# Fitting a nanobody to a response regulator domain

The surface this nanobody covers combines helices, a short hydrophobic strand and neighbouring loops. It belongs to the target, a response regulatory domain-containing protein from candidate phyla bacteria. All structures and outcomes here are computed, and none has been measured in the laboratory.

Target sequence: MKHILLVDDEPELLQMLSSHFADRYTIDTATSSAAAVARFIQRRPDVVFLDVNMPGTSGVHVLKLFQEADPRVPVIMVTANSEIRIADECLKSGAFGWVPKPPRLVYMDHMAAMAMDQRRK

Starting nanobody: QVQLQESGGGLVQAGGSLRLSCAASGRSIRNYSLGWYRQAPGKERELVATIGPGGSASYADSVRGRFTIARDNAKNTVYLQMNSLNPEDTAVYYCNALLMQVREFRFDEYWGQGTQVTVSS

Predicted complex (target, then binder):
Amino acid sequence: MKHILLVDDEPELLQMLSSHFADRYTIDTATSSAAAVARFIQRRPDVVFLDVNMPGTSGVHVLKLFQEADPRVPVIMVTANSEIRIADECLKSGAFGWVPKPPRLVYMDHMAAMAMDQRRK
Amino acid sequence: QVQLQESGGGLVQAGGSLRLSCAASGRSIRNYSLGWYRQAPGKERELVATIGPGGSASYADSVRGRFTIARDNAKNTVYLQMNSLNPEDTAVYYCNALLMQVREFRFDEYWGQGTQVTVSS
């Protein structure tokens, strides 16, 4: 079963997304950058959904840490519409793509599918 | 612009099989992530299966082992083979296609009109 890491500082969002994905994927969650890095190292995900803005650090910084650890793991940024310029920086830094907040589940479903496919191209 | 048209729904007895088709027109679906969703009366729409551009498929737990999603890019069509049907599978089934336009910071999202599947006991 493929493995997704969800990183966001909002526990209710993580619970909703976890419940949505749990029947198709194994799910890990993190509410901080330190927890996210620890989870990534402990059990390498197949896909990461990463919030752009978290208290105490930016998602861009966490993205770069994940890529240094394993550049083959696709990272999808979750970003507010007001943060499109930050999303562009993330794409230039190697993010697979992005999903706008509030995240529509249909977009989450398809972005996970597309990200998992990239290794087959 | 893509137009999606589902077909193959109908009435079937429990234990039976149906094959749904979703024909796309207007543009090739080759680079699209494709999906089947369903909505039973009084319930929220739920994901049934997705298939990425590279062929990686994912299934809701309730249909895993019974349903198979497949894409035929040459025919611009996505299929859902539905085996061992039970009354809980009764719903309108919707075909969906999604493409992330990375440089444009938008998604191309298309839906069919739906096809009814009714499973009698």
């Amino acid at each position: 079963m493929k493995h997704i890491l969800l990183v966001d500082d909002e526990p209710e969002l993580l619970q909703m997304l976890s419940s949505h994905f749990a029947d198709r994927y194994t799910i890990d969650t993190a509410t901080s950058s330190a927890a996210a890095v620890a989870r990534f190292i402990q059990r390498r995900p197949d896909v990461v959904f990463l919030d752009v803005n978290m208290p105490g650090t930016s998602g861009v910084h966490v993205l770069k840490l994940f890529q240094e650890a394993d550049p083959r793991v696709p990272v999808i940024m979750v970003t507010a519409n007001s943060e499109i310029r930050i999303a562009d920086e993330c794409l230039k830094s190697g993010a697979f793509g992005w999903v706008p907040k509030p995240p529509r589940l249909v977009y989450m479903d398809h972005m996970a599918a597309m990200a998992m496919d990239q290794r087959r191209k | 612009q893509v137009q999606l048209q589902e077909s193959g729904g109908g009435l079937v007895q429990a234990g039976g099989s149906l094959r749904l088709s979703c024909a796309a027109s207007g543009r090739s679906i080759r680079n699209y992530s494709l999906g089947w969703y369903r909505q039973a009366p009084g319930k929220e729409r739920e994901l049934v299966a997705t298939i990425g551009p590279g062929g990686s498929a994912s299934y809701a737990d309730s249909v895993r082992g019974r349903f198979t999603i497949a894409r035929d890019n040459a025919k611009n069509t996505v299929y859902l083979q539905m085996n061992s049907l039970n009354p809980e599978d009764t719903a309108v089934y919707y075909c969906n296609a999604l493409l992330m336009q990375v440089r444009e910071f938008r998604f191309d999202e298309y839906w069919g009109q739906g096809t009814q599947v009714t499973v009698s006991s």

Numbering runs sequentially along each chain, without an antibody scheme. Each variant mutates the incumbent, the best binder so far.

## CDR2 and the neighbouring loops

Problem: Binder Gly54 hydrogen-bonds through its backbone to target Asp117 and Arg120, while binder Ser58 grazes target Arg24 and Tyr25. What does Gly54Leu + Ser58Glu do?

Solution: Predicted binding is improved, and this becomes the incumbent. Leu54 keeps a backbone bond to target Asp117 and rests against it, while Glu58 meets target Tyr25. Added packing at either site may explain the gain.

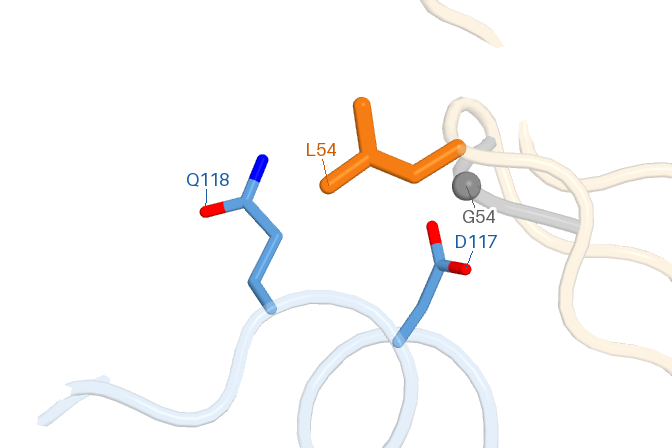
Gly54Leu near target Asp117 and Gln118, with the old residue gray, the new orange and the target blue. Only one of the repeated predictions is pictured each time, with dashes for its possible hydrogen bonds; some don't hold up in repeat predictions, and the text doesn't count them.

Problem: Binder Ser33 hydrogen-bonds to target His110 and touches target Met114; Leu54 lies on target Asp117. How does Ser33Tyr + Leu54Glu fare?

Solution: Predicted binding is greatly reduced. No reliable pose emerges, so crowding by tyrosine and repulsion between acids are only guesses.

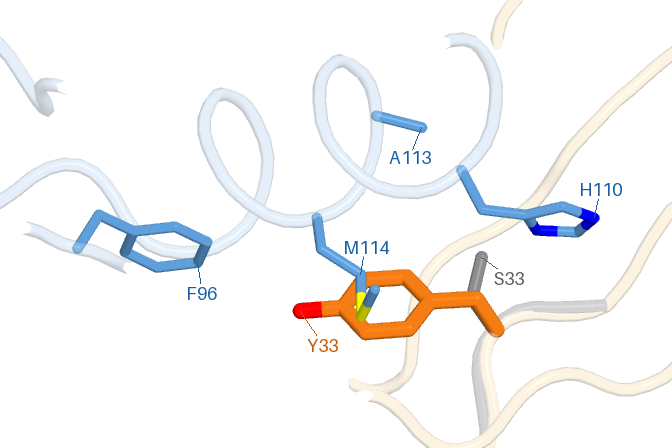
Ser33Tyr laid onto the earlier pose, near target His110 and Met114.

Problem: Binder Gly52 skims target Asp117, and binder Phe107 nestles against target Trp98, Tyr107 and Met111. What follows from Gly52Trp + Phe107Met?

Solution: This is a far poorer predicted binder, with no trustworthy placement. Tryptophan may not fit, or the phenylalanine ring may be missed.

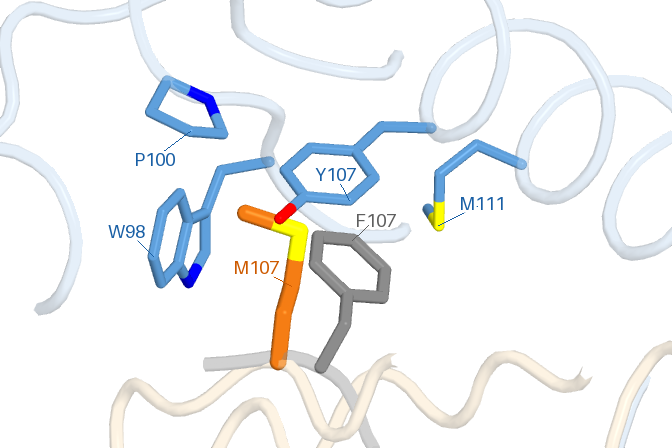
Phe107Met beside target Trp98, Tyr107 and Met111.

Problem: Binder Gly52 and Leu54 both border target Asp117. What about Gly52Leu + Leu54Arg?

Solution: The modelled interface deteriorates sharply. Leu52 presses on target Ala113, Met114 and Asp117, while binder positions 54 to 56 lose their backbone bonds to that aspartate. Bulk at 52 plausibly levers the loop away.

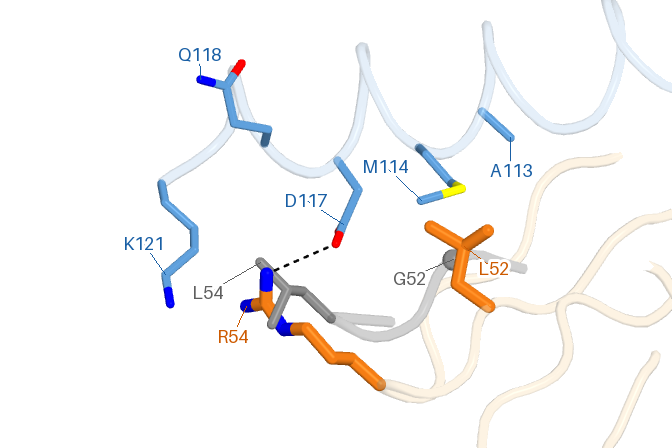
Gly52Leu + Leu54Arg near target Ala113, Met114 and Asp117.

## CDR3 and the target strand

Problem: Binder Leu99 has no lasting target contact, and binder Val102 touches target Leu91. What does Leu99Arg + Val102Lys bring?

Solution: The pair is predicted to boost binding and is carried forward. Lys102 hydrogen-bonds to the backbone of target Phe96, and binder Met100 gains packing against target Trp98. Arg99 finds no steady partner, making lysine the likelier contributor, though neither is tested alone.

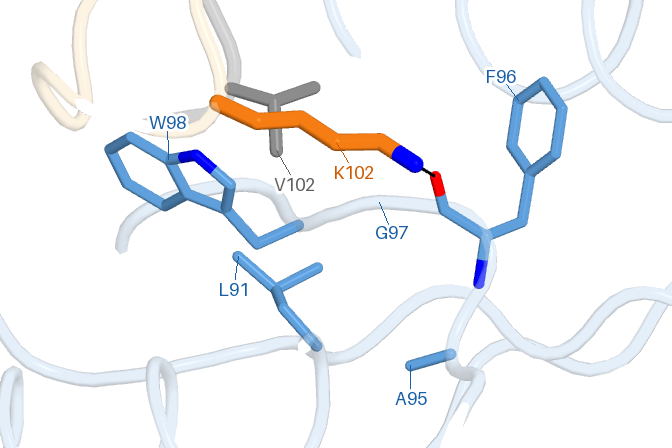
Val102Lys beside target Leu91, Phe96 and Trp98.

Problem: Binder Glu58 leans on target Tyr25, and binder Met100 on target Gly97, Trp98 and Met111. How does Glu58Ser + Met100Leu compare?

Solution: Predicted binding is reduced. Ser58 hydrogen-bonds to target Tyr25 and Leu100 keeps methionine's partners, so the contacts offer no clear explanation.

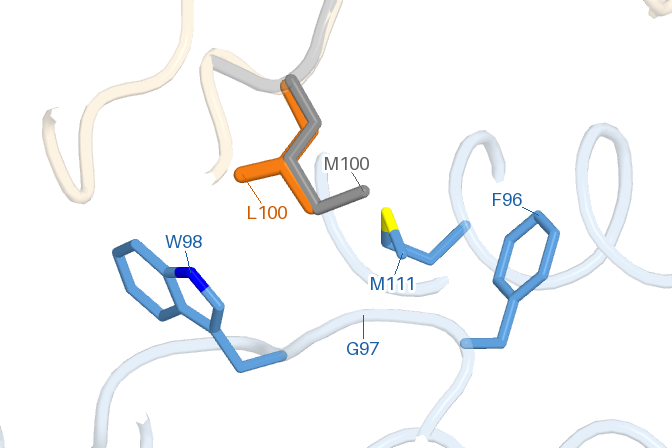
Met100Leu near target Gly97, Trp98 and Met111.

## The flanks of the interface

Problem: Binder Ser56 bonds to target Asp117 through backbone and side chain; Lys102 bonds to target Phe96. What happens with Ser56Asn + Lys102Arg?

Solution: Predicted binding is essentially unchanged, so the incumbent stays. Asn56 keeps only the backbone bond but reaches target Arg120. Arg102, another hydrogen donor, preserves lysine's bond and touches target Leu91.

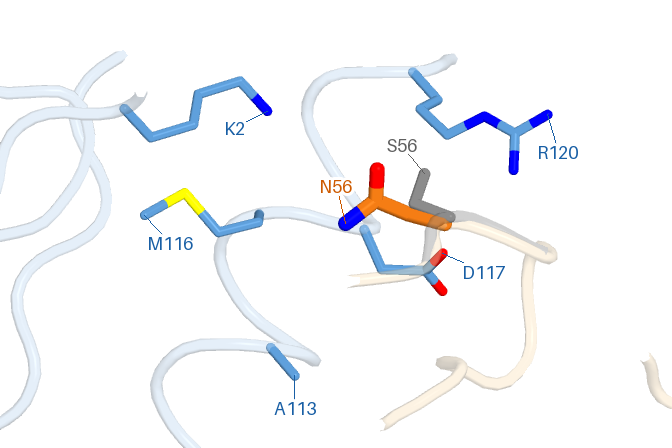
Ser56Asn beside target Asp117 and Arg120.

Problem: Binder Gly55 offers its backbone to target Asp117; binder Phe105 sits among target Ile84, Ala87, Asp88, Leu91 and Trp98. What of Gly55Tyr + Phe105Tyr?

Solution: The pair is predicted to be harmless, without gain. Tyr55 retains the backbone bond. Tyr105 hydrogen-bonds to target Asp88 but leaves target Ala87 and Leu91, perhaps an even trade.

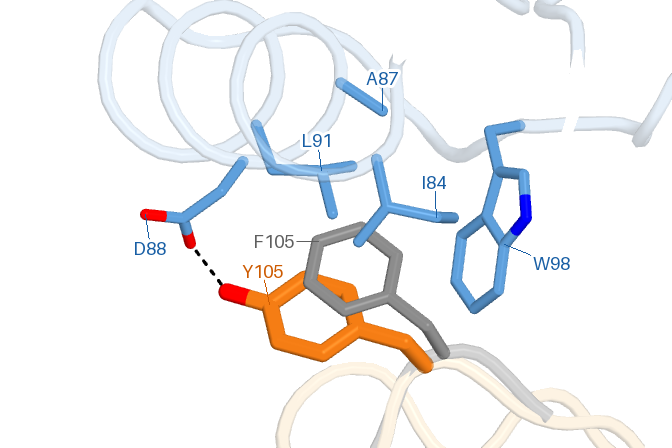
Phe105Tyr among target Ile84, Asp88 and Trp98.

Problem: Binder Tyr59 and Arg106 only brush target Arg24 and Trp98, respectively. What does Tyr59Leu + Arg106Val do?

Solution: The modelled interface holds about level. Both replacements remain marginal contacts, which probably explains the tolerance.

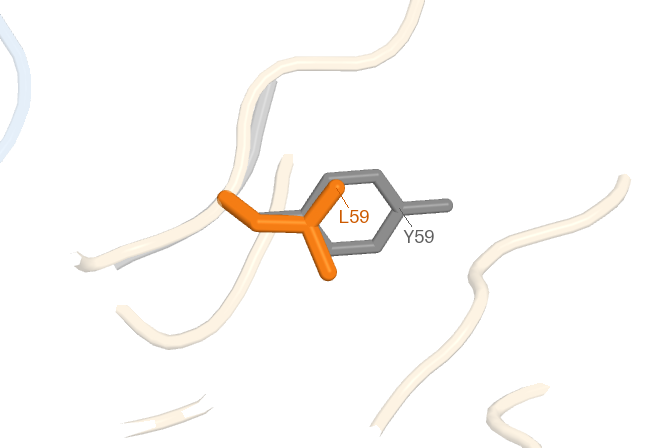
Tyr59Leu, with no target residue close enough to draw.

Problem: Binder Gly55 and Ser56 both hydrogen-bond to target Asp117. How does Gly55Tyr + Ser56Thr fare?

Solution: It is a comparable predicted binder. Both backbone bonds survive, and threonine's hydroxyl stands in for serine's while the residue also touches target Arg120.

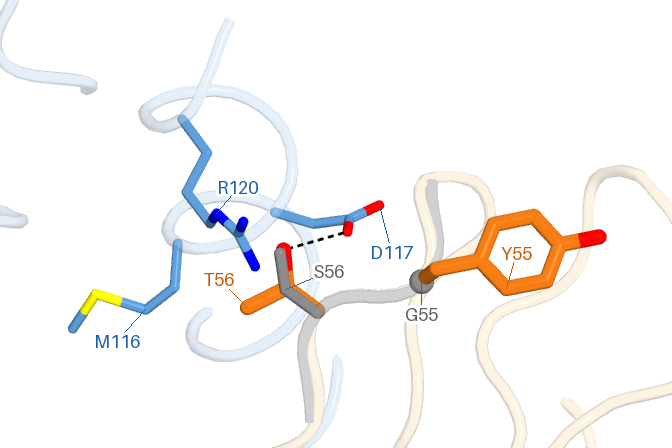
Gly55Tyr + Ser56Thr near target Asp117 and Arg120.

Problem: The hydroxyl of binder Ser56 engages target Asp117, and Lys102 engages the backbone of target Phe96. What follows from Ser56Ala + Lys102Arg?

Solution: Predicted binding is again about unchanged. Ala56 keeps its backbone bond, suggesting the hydroxyl is dispensable, although Arg102 could compensate by touching target Leu91 while holding target Phe96.

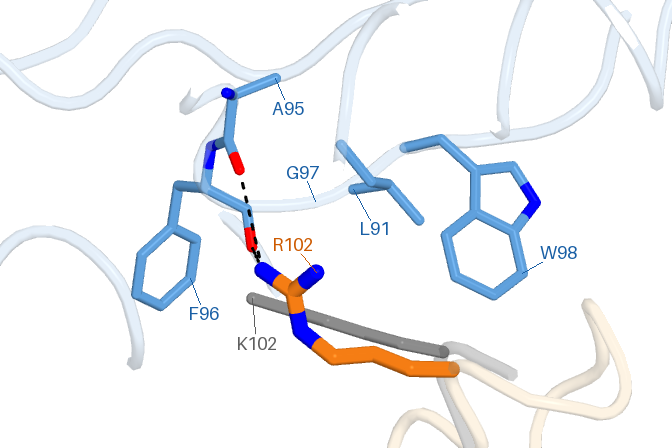
Lys102Arg beside target Leu91 and Phe96.

## The helix facing CDR1 and CDR2

Problem: Binder Gly35 scarcely reaches target His110, while Ser56 holds target Asp117. What does Gly35Gln + Ser56His do?

Solution: The pair is predicted to diminish binding. His56 spreads across target Met116, Asp117 and Arg120, Gln35 grazes target Ala113, and binder Asn96 loses its hydrogen bond to target His110. Either larger side chain may disturb the fit.

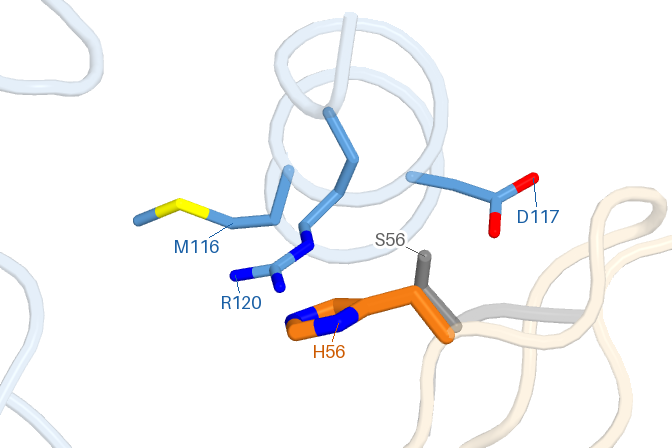
Ser56His against target Met116, Asp117 and Arg120.

Problem: Binder Ser33 contacts target His110 and Met114, and Glu58 contacts target Tyr25. What about Ser33Arg + Glu58Arg?

Solution: The mutations are predicted to be very harmful. Both arginines form salt bridges with target Asp117, but binder Leu54 and Gly55 lose their backbone bonds to it, and Arg58 nears the like-charged target Arg120. The bridges seem to displace a better arrangement.

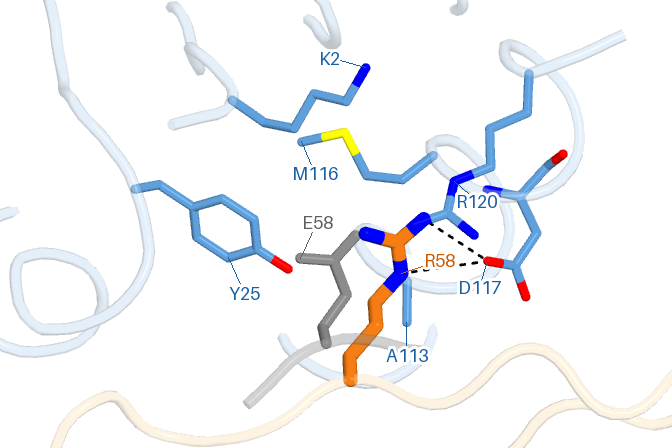
Glu58Arg near target Tyr25, Asp117 and Arg120.

Problem: Binder Leu54 has backbone bonds to target Asp117 and Arg120, and Gly55 to the former. How does Leu54Ser + Gly55Tyr compare?

Solution: Predicted binding hardly changes. Both backbones still hold target Asp117, and a new hydrogen bond from serine's side chain may offset the lost contacts.

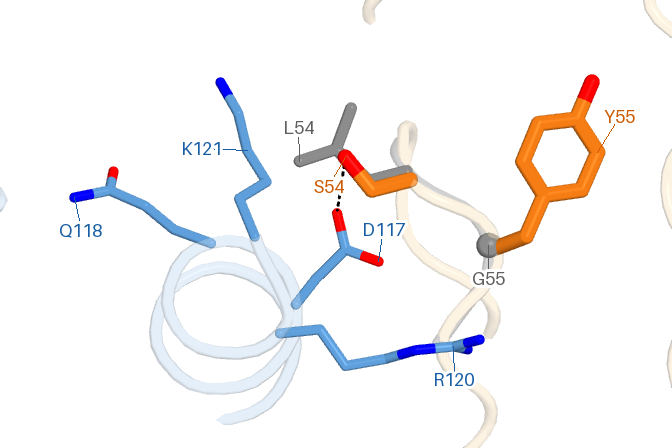
Leu54Ser + Gly55Tyr near target Asp117, Gln118 and Arg120.

Problem: Binder Gly52 and Tyr59 lightly touch target Asp117 and Arg24, respectively. What happens with Gly52Tyr + Tyr59Asp?

Solution: The modelled interface deteriorates severely. Tyr52 meets target Ala113, the nanobody shifts, and its framework Tyr37 loses target Val106 and Asp109. Crowding at 52 is again the likely cause.

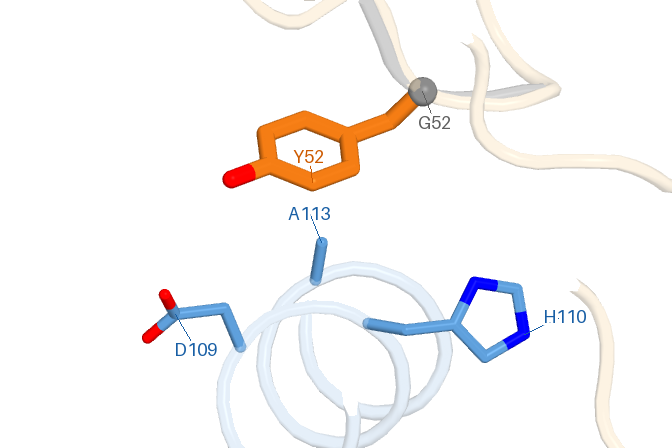
Gly52Tyr near target Asp109, His110 and Ala113, with the old binder laid onto the new pose.

## The tips of CDR2 and CDR3

Problem: Binder Pro53 skims target Met114 and Asp117, while Lys102 bonds to target Phe96. What does Pro53Arg + Lys102Val do?

Solution: This is a poorer predicted binder. Arg53 gains a backbone bond to target Asp117, while Val102 returns to target Leu91 without lysine's bond, and binder Met100 loses target Trp98. Those losses may matter, as may proline's rigidity.

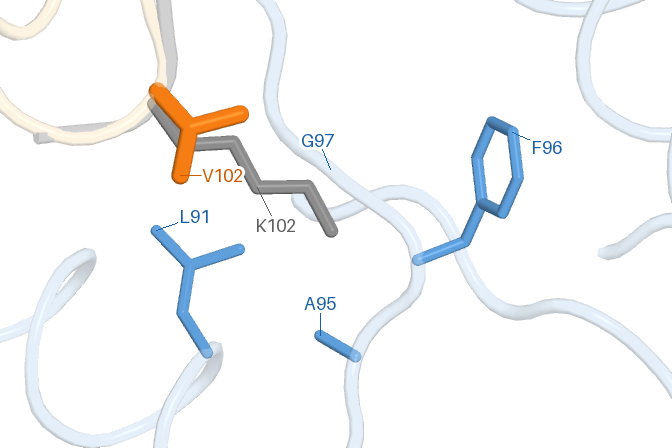
Lys102Val beside target Leu91 and Phe96.

Problem: Binder Leu54 rests on target Asp117, and Phe105 fills the patch around target Leu91 and Trp98. How does Leu54Arg + Phe105Tyr fare?

Solution: Predicted binding is about unchanged. Arg54 holds target Asp117 and bonds to the backbone of target Gln118; Tyr105 retains only target Ile84 and Trp98. Arginine's acceptance here points to Gly52Leu as the trouble in their earlier pairing.

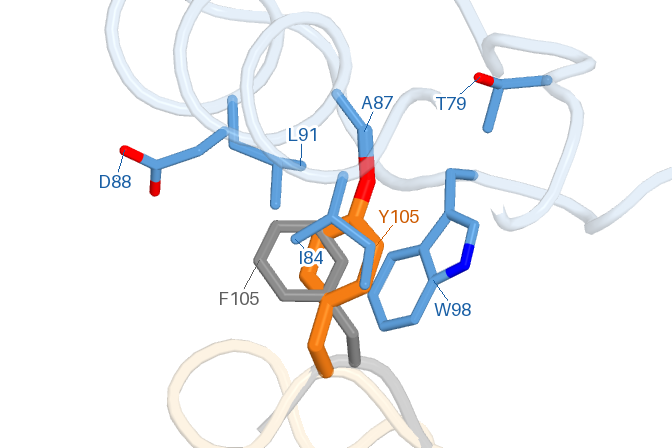
Phe105Tyr near target Ile84, Leu91 and Trp98.

## The whole interface

The best predicted binder carries Gly54Leu + Ser58Glu + Leu99Arg + Val102Lys.

Final nanobody: QVQLQESGGGLVQAGGSLRLSCAASGRSIRNYSLGWYRQAPGKERELVATIGPLGSAEYADSVRGRFTIARDNAKNTVYLQMNSLNPEDTAVYYCNALRMQKREFRFDEYWGQGTQVTVSS

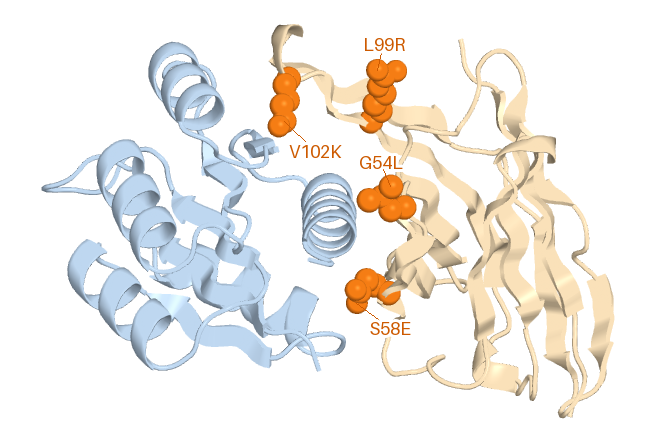
The final complex, target pale blue and binder pale orange, with mutated side chains as orange spheres.

The predictions favor a CDR2 whose backbone at 54 to 56 cradles target Asp117. Side chains there have latitude: leucine, serine or arginine at 54, glycine or tyrosine at 55, and modestly sized residues at 56. Nearby, the best design sets Glu58 against target Tyr25 and the small, polar Ser33 and Asn96 against target His110.

In CDR3, hydrophobic Leu98, Met100, Phe105 and Phe107 cover the surface around target Trp98, Tyr107 and Met111. Position 105 also accepts tyrosine, and 102 appears to suit lysine or arginine, long donors that reach the target Phe96 backbone. Binder Tyr37, Leu47, Glu109 and Trp111 add contacts that no variant probes by mutation.

Since all mutations come in pairs, individual blame remains an inference. Still, the predictions disfavor bulk at binder positions 33 and 52, possibly also 35, and salt bridges gained at the expense of the backbone's hold on target Asp117.